The surface this nanobody covers is built from helical stretches and neighbouring loops, and it mixes aromatic and aliphatic side chains with polar and charged ones. It belongs to a DUF433 domain-containing protein from Cyanophyceae. Every structure and outcome here is computed, and none has been checked by experiment.

Target sequence: MITKELRQELLTLSPEEKTEIIQLLDGINKTPEVVGGAARIRNTRIPVWSLLQSRQMGANDLEILEAYPGLTQTDLNNAWFYAETFPAEIDLAIADNQAD

Starting nanobody: DVQLVESGGGLVNPGGSLRLSCAASGRTIGIMTMGWFRQAPGKEREFVVAINWSGSTKDAVSLEGRFTISRDNAKNTVYLQINSLRPEDTAVYYCASGPPLSKGPSVYPEDYPYWGQGTLVTVSS

Modelled complex:
Amino acid sequence: MITKELRQELLTLSPEEKTEIIQLLDGINKTPEVVGGAARIRNTRIPVWSLLQSRQMGANDLEILEAYPGLTQTDLNNAWFYAETFPAEIDLAIADNQAD
Amino acid sequence: DVQLVESGGGLVNPGGSLRLSCAASGRTIGIMTMGWFRQAPGKEREFVVAINWSGSTKDAVSLEGRFTISRDNAKNTVYLQINSLRPEDTAVYYCASGPPLSKGPSVYPEDYPYWGQGTLVTVSS
């Protein structure tokens, strides 16, 4: 259940802001038992941490879109925003997936 | 666009060894997971072995370690070493590439968007 305060703030959004938020909320999901509950792009099995790792290895957005076919630039923009918002979560996920 | 070309297939005797190559084109395979799959006549495509970008590997337990993958990022090439060949290893061998999606390399064909055309390995009976 979202808080009363959050509900009130959402009602103040402009039409453009509402569209941006819906695209973000539809664009990043966390589902138990799908890729270990990691934040993922839309309903794909592509975790945000994997995209961030590719970027850290020096890949630019065009190279990432080639490596991850079926993604769009909007998907990458959502992933970058998510990682900026939750950097500790993404850093931990990258570290966990590099560990032997 | 990633293109993969396998080579090195042929006729071999039982107990022999063979090394397959997979040359990749396009962007570097250094950020990708690379895998080998095979398909025997009348059977479904099955996982053989894969290697992720960090060098971590996974092989099919049923193949008892007879299949070893390696990669040479400078040459954009992946290799499959097949030892102790058996007649049941007769198949078309496919190289595949896909993004890193989990800690270890994926065993699932649906995680590999790019595929080579395959190279035939025949083990005489």

Residues are numbered sequentially along each chain, not by an antibody scheme. All mutations are in the binder, and each mutant is made from and compared with the incumbent, the best design so far.

At the start, the binder's N-terminus and CDR1 lie against the target's Met57, Glu63, Glu66 and Ala67, while CDR2 meets the target's Gln53 and Met57. CDR3 reaches across the target's Ile46, Ser50, Glu66, Tyr68 and Pro69 to its C-terminal tail.

## Mutant 1: K103Y

Predicted affinity decreases sharply with K103Y. In the incumbent, CDR3's Lys103 rests against the target's Asn97, Ala99 and Asp100, with hydrogen bonds involving backbone atoms to Asn97 and Ala99. The mutant cannot be placed reliably on the target. A bulky, neutral ring probably suits this polar, acidic tail less well than a flexible, positive chain.

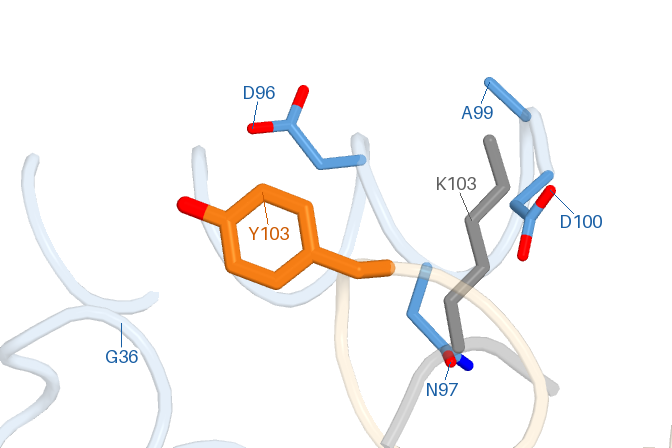
K103Y beside the target's Asp96, Asn97, Ala99 and Asp100, with the old side chain gray, the new one orange and target residues blue, as in all close-ups. In every panel, a dashed line is a polar contact in that particular model; the text counts only contacts that most of the models share.

## Mutant 2: W53H+S102R

With W53H+S102R, predicted affinity increases, and this mutant becomes the incumbent. CDR2's Trp53 lies against the target's Gln53 and Met57; the smaller, more polar histidine keeps that packing and adds a hydrogen bond to the glutamine. In CDR3, Arg102 only grazes the target's Trp49 and Asn97, as the serine does.

The pose also shifts. The binder's Ile31 trades the target's Met57 for Ser54 and Ala67, and the binder's Met32 reaches Tyr68. The binder's Asp1 and Leu101 lose hold of the target's Glu66 and Ile46, respectively. The new hydrogen bond is a plausible contributor, but neither mutation is tested alone.

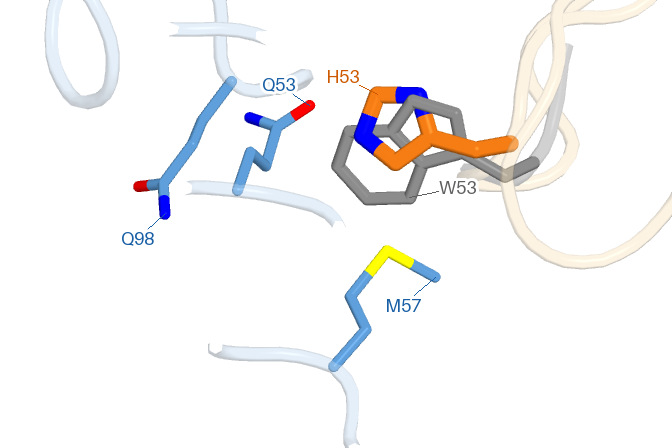
W53H with the target's Gln53, Met57 and Gln98.

## Mutant 3: T28F+K103N

T28F+K103N decreases predicted affinity. In CDR1, Thr28 sits on the target's Ala67, whereas phenylalanine lies over Gly58, Ala59 and Glu63. In CDR3, Lys103 now packs against the target's Asn97 and Gln98, while asparagine merely brushes Asp100. The binder's Ile31 regains the target's Met57. Lost reach and charge at 103 may outweigh the new packing, though the phenylalanine could also be at fault.

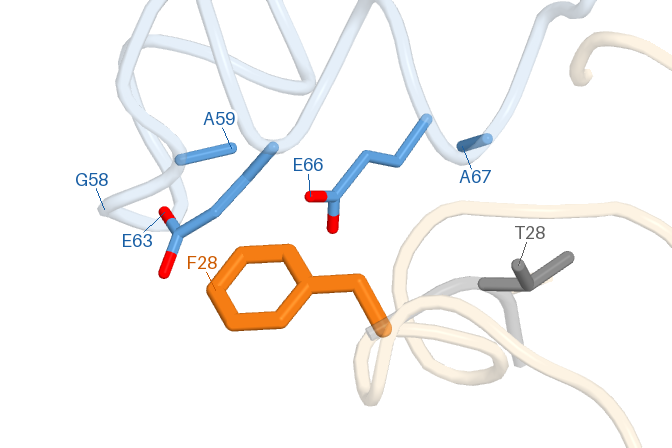
T28F with the target's Gly58, Ala59, Glu63, Glu66 and Ala67.

## Mutant 4: M32E

A large decrease in predicted affinity follows M32E. CDR1's Met32 lies against the target's Ala67 and Tyr68, and with glutamate no dependable pose emerges. The likely problem is a carboxylate that must shed water to occupy a nonpolar spot on an already acidic face.

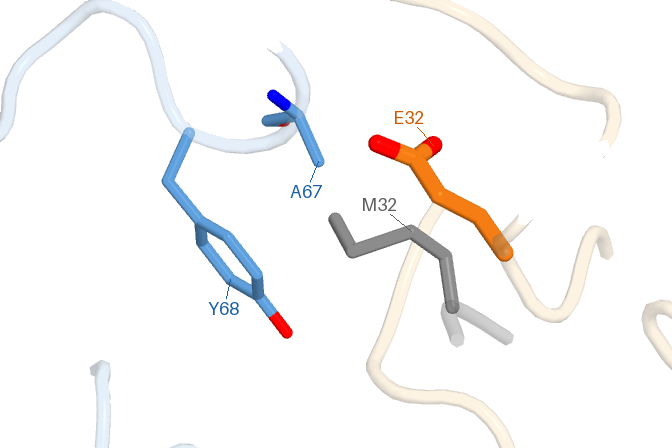
M32E beside the target's Ala67 and Tyr68.

## Mutant 5: Y114H

Predicted affinity decreases with Y114H. Near the end of CDR3, Tyr114 packs against the target's Tyr68 and Pro69 and hydrogen-bonds to the Pro69 backbone. Histidine retains only the packing on Pro69, probably because its smaller ring cannot reach as far as the tyrosine hydroxyl. Elsewhere, the binder's Pro99 leaves the target's Ile46 and Pro47, and the binder's Ile31 swaps Ala67 for Met57.

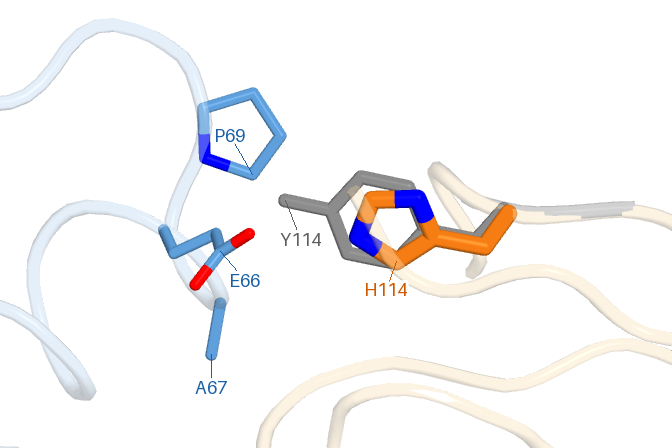
Y114H with the target's Glu66, Ala67 and Pro69, the old binder superimposed on the new pose.

## Mutant 6: K103R

K103R leaves predicted affinity essentially unchanged, so the incumbent stays. Lysine's packing against the target's Asn97 and Gln98 gives way to glancing arginine contacts with Asn97, Ala99 and Asp100. Set beside the tyrosine and asparagine mutants, this suggests that a long, positive side chain near the acidic tail matters more than exact packing.

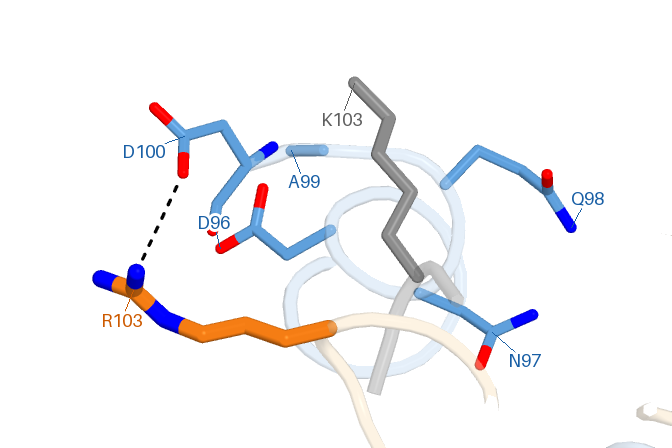
K103R beside the target's tail, from Asp96 to Asp100.

## Mutant 7: I31V+Y114F

For I31V+Y114F, predicted affinity decreases steeply, and the binder finds no convincing placement. In the incumbent, CDR1's Ile31 nestles among the target's Ser54, Ala59, Ile64 and Ala67, and valine would fill less of that space. Phenylalanine removes the hydroxyl with which the binder's Tyr114 can bond to the target's Pro69 backbone. Both mutations look conservative, yet either or both could be responsible.

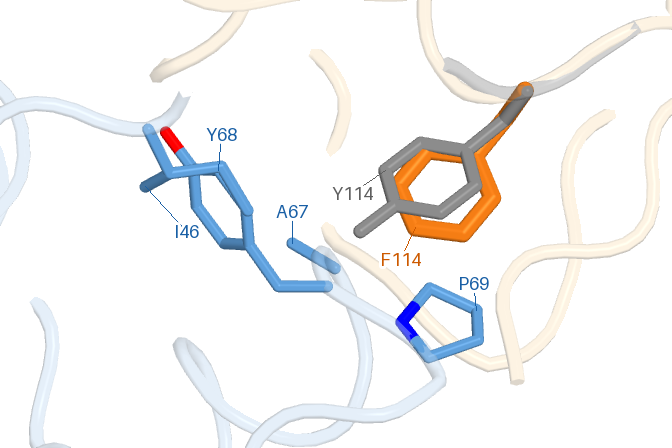
Y114F near the target's Ile46, Ala67, Tyr68 and Pro69, with the mutant superimposed on the incumbent's pose.

## Mutant 8: P100I

P100I increases predicted affinity and is carried forward. CDR3's Pro100 offers a backbone hydrogen bond to the target's Ser50. Isoleucine keeps it and adds packing against the target's Trp49, a good partner for a branched hydrocarbon side chain and a likely source of the gain.

Other contacts rearrange as well. The binder's Asp1, Ile31 and Leu101 regain the target's Glu66, Met57 and Ile46, respectively. The binder's Met32 leaves Tyr68, and its Pro99 leaves Ile46 and Pro47.

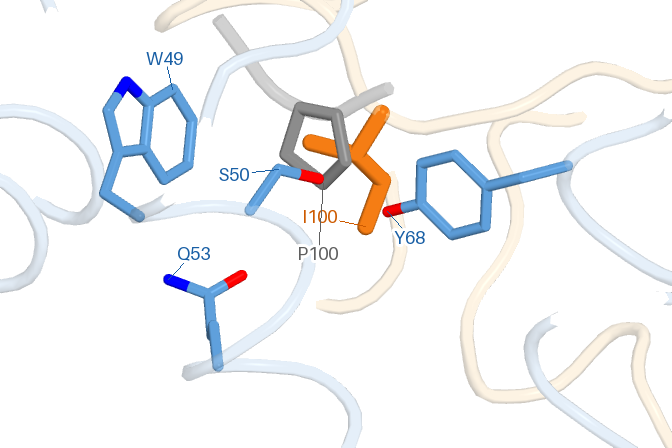
P100I with the target's Trp49, Ser50, Gln53 and Tyr68.

## Mutant 9: L101I

With L101I, predicted affinity decreases. CDR3's Leu101 rests on the target's Ile46, while isoleucine touches Arg45 and Pro47 too. The binder's Pro99 also gains Ile46, although its Asp1 loses a backbone hydrogen bond to the target's Glu66. These contacts do not readily explain the result. Branching closer to the backbone may suit the loop poorly.

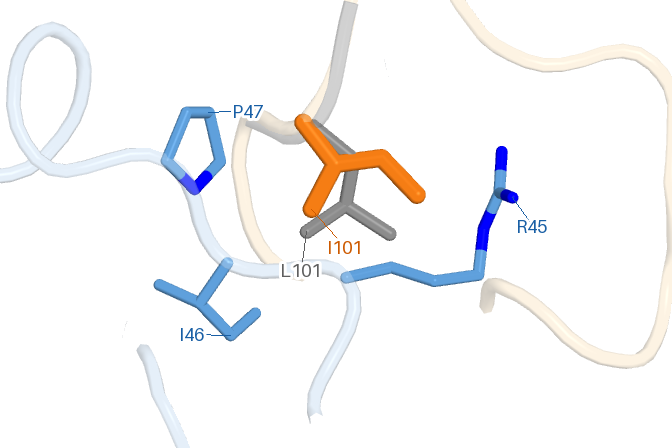
L101I against the target's Arg45, Ile46 and Pro47.

## Mutant 10: T28S+G98Q

T28S+G98Q brings a marked decrease in predicted affinity, with no trustworthy pose. In the incumbent, CDR1's Thr28 packs against the target's Glu63 and Glu66, and Gly98, at the start of CDR3, just skims the target's Ala67. Serine drops a methyl group, while glutamine adds bulk where there may be no room. Their effects cannot be separated.

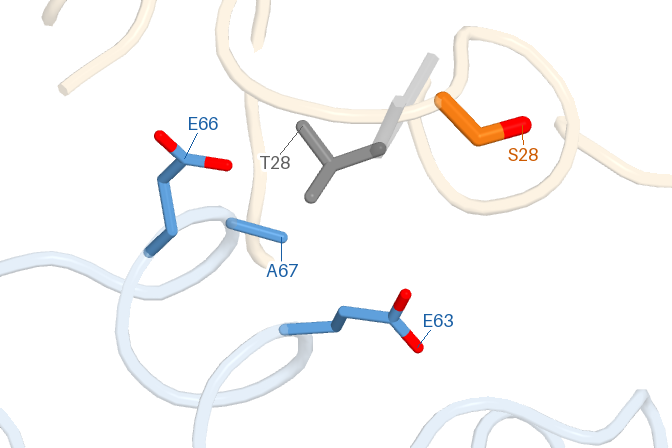
T28S near the target's Glu63, Glu66 and Ala67, with the mutant superimposed on the incumbent's pose.

## Mutant 11: P99L+L101V

Predicted affinity decreases greatly for P99L+L101V. In the incumbent's CDR3, Pro99 lies on the target's Tyr68 and Leu101 on its Ile46, but the mutant settles into no clear pose. Both replacements are hydrophobic, so shape is the likelier issue. Leucine lacks proline's backbone constraint, and valine is shorter than leucine and branches early, like the isoleucine tried at 101.

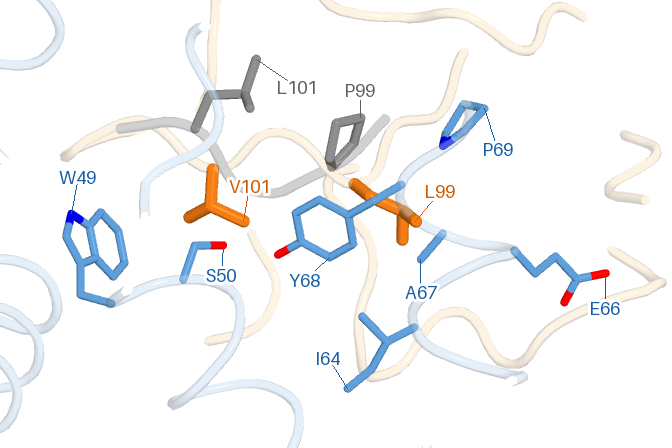
P99L+L101V near the target's Trp49, Ser50, Tyr68 and Pro69, with the mutant superimposed on the incumbent's pose.

## Mutant 12: G98I+P99T

The pair G98I+P99T decreases predicted affinity severely and leaves the placement uncertain. It replaces the binder's Gly98, next to the target's Ala67, and the binder's Pro99, on Tyr68, with beta-branched residues. Glycine and proline have unusual backbone preferences, so losing either could reshape the base of CDR3.

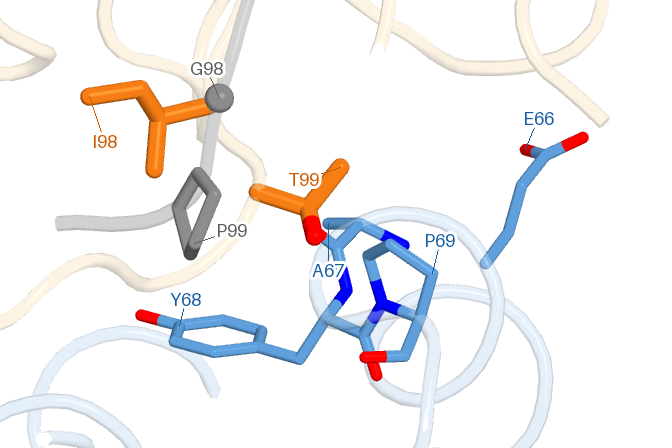
G98I+P99T near the target's Glu66, Ala67, Tyr68 and Pro69, with the mutant superimposed on the incumbent's pose.

## Mutant 13: R27K+H53Q

Predicted affinity increases with R27K+H53Q, giving a new incumbent. CDR1's Arg27 packs against the target's Glu63, whereas lysine makes no lasting contact. In CDR2, glutamine matches histidine, hydrogen-bonding to the target's Gln53 and packing against that residue and Met57.

The visible gains lie elsewhere: the binder's Ile100 adds packing on the target's Ser50 and a backbone hydrogen bond to Tyr68. CDR3 may be seated better, but neither mutation can be credited individually.

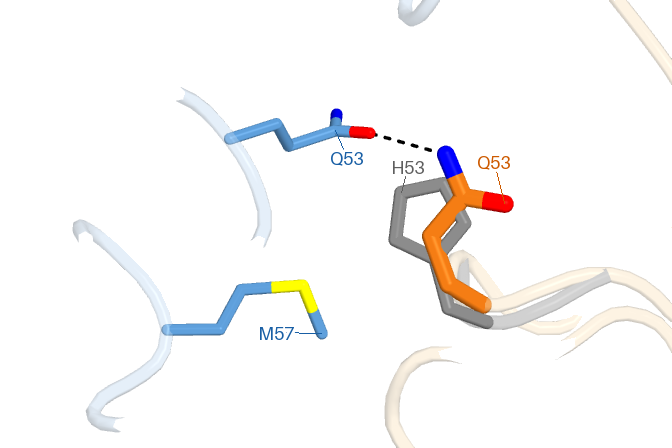
H53Q with the target's Gln53 and Met57.

## Mutant 14: G98F+P113R

G98F+P113R produces a steep decrease in predicted affinity, and no credible pose. Phenylalanine puts a large ring where the binder's Gly98 sits close to the target's Ala67. Arginine replaces CDR3's Pro113, which packs against the target's Pro69, with a long, charged chain. Crowding at 98, lost packing at 113, or both could account for the result.

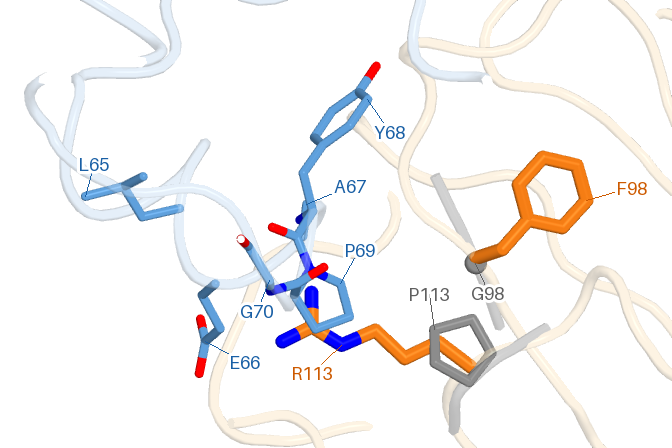
G98F+P113R beside the target's Leu65 to Gly70, with the mutant superimposed on the incumbent's pose.

## Mutant 15: P99E

Predicted affinity decreases sharply under P99E. The binder's Pro99 lies against the target's Tyr68, and the glutamate mutant cannot be positioned with confidence. Here a change at 99 is enough by itself. Since the mutants with leucine and threonine also lose the pose, the missing proline ring is a plausible shared cause, perhaps aggravated here by negative charge.

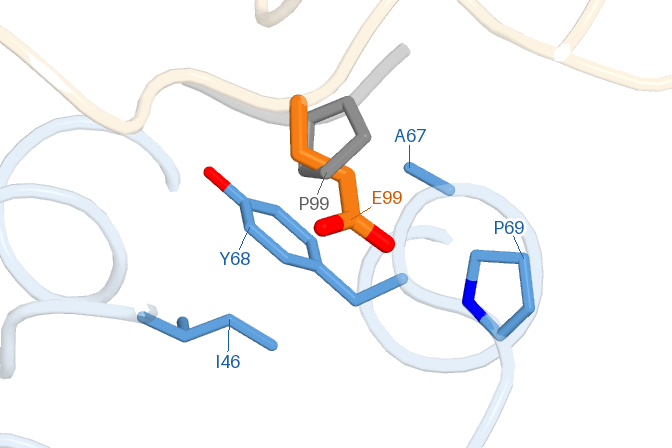
P99E near the target's Ile46, Ala67, Tyr68 and Pro69.

## Mutant 16: Y114K

Y114K greatly decreases predicted affinity. In this incumbent, the binder's Tyr114 packs against the target's Pro69 and hydrogen-bonds to the Glu66 backbone. Lysine hardly reaches Pro69, and the binder's Val2 also loses Glu66. New contacts from the binder's Asp1, Ile31 and Pro99 to the target's Pro69, Tyr68 and Ile46, respectively, do not compensate. The site appears to favor a ring with a hydroxyl over a positive charge, despite the nearby glutamate.

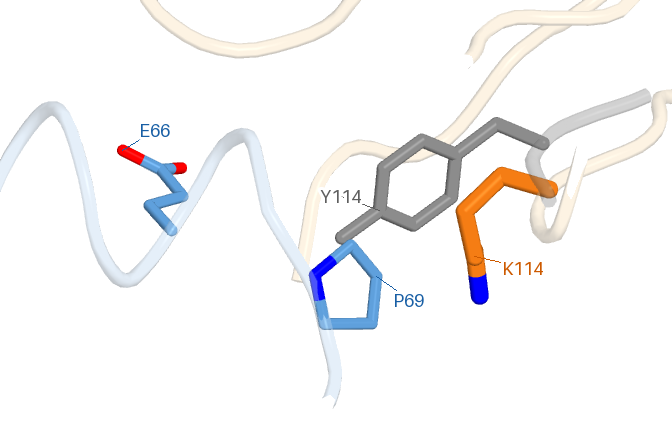
Y114K with the target's Glu66 and Pro69.

## Mutant 17: P113L

With P113L, the decrease in predicted affinity is large. The binder's Pro113 rests on the target's Pro69, while leucine contacts Ile46 instead. The binder's Ile100 loses its packing on the target's Ser50, though its Thr28 gains Glu66. Hydrophobicity alone seems insufficient, and proline may both fit Pro69 and hold CDR3 in shape.

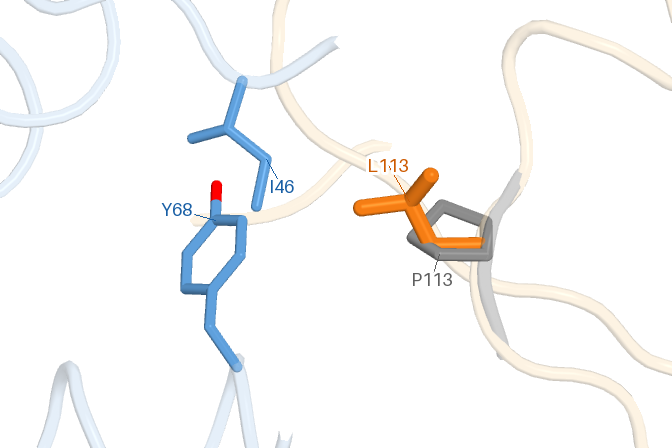
P113L with the target's Ile46 and Tyr68, the old binder superimposed on the new pose.

## The resulting design

Mutant 13 is the best overall, differing from the start by R27K+W53Q+P100I+S102R. Its predicted affinity is far higher than the starting design's, although the modelled interface is only moderately confident.

Final nanobody: DVQLVESGGGLVNPGGSLRLSCAASGKTIGIMTMGWFRQAPGKEREFVVAINQSGSTKDAVSLEGRFTISRDNAKNTVYLQINSLRPEDTAVYYCASGPILRKGPSVYPEDYPYWGQGTLVTVSS

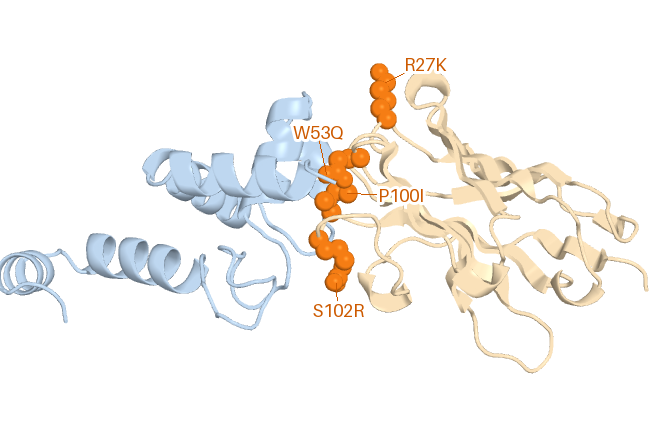
The whole final complex, with the target pale blue, the binder pale orange and side chains that differ from the start as orange spheres.

## What this target wants

The predictions favor a binder that grips the target's Glu66 to Pro69 stretch with nonpolar side chains and rings. Binder positions 99 and 113 favor proline, against Tyr68 and Pro69, and 114 favors tyrosine for both packing and hydrogen bonding. Methionine at 32, on the target's Ala67, fares far better than glutamate. The binder's Ile31 and Gly98 are worth keeping, though both are only changed alongside other mutations.

At binder position 100, the predictions favor isoleucine against the target's Trp49 and Ser50, the only gain traced to a single mutation. At 101, they prefer leucine on the target's Ile46. A polar residue at binder position 53 that can hydrogen-bond to the target's Gln53 accompanies the other improvements. Position 103 accepts lysine or arginine near the target's acidic tail, where the binder's Ser56 also hydrogen-bonds to Asp100 in the final model. The binder's Arg102 has no demonstrated benefit of its own and ends up near the like-charged Arg45 of the target.

The predictions argue against glutamate at binder positions 32 or 99, tyrosine at 103, early branching at 101, and replacing Pro99, Pro113 or Tyr114. Bulk at 98 is also suspect, and a mutant that touches more of the target is not necessarily predicted to bind better.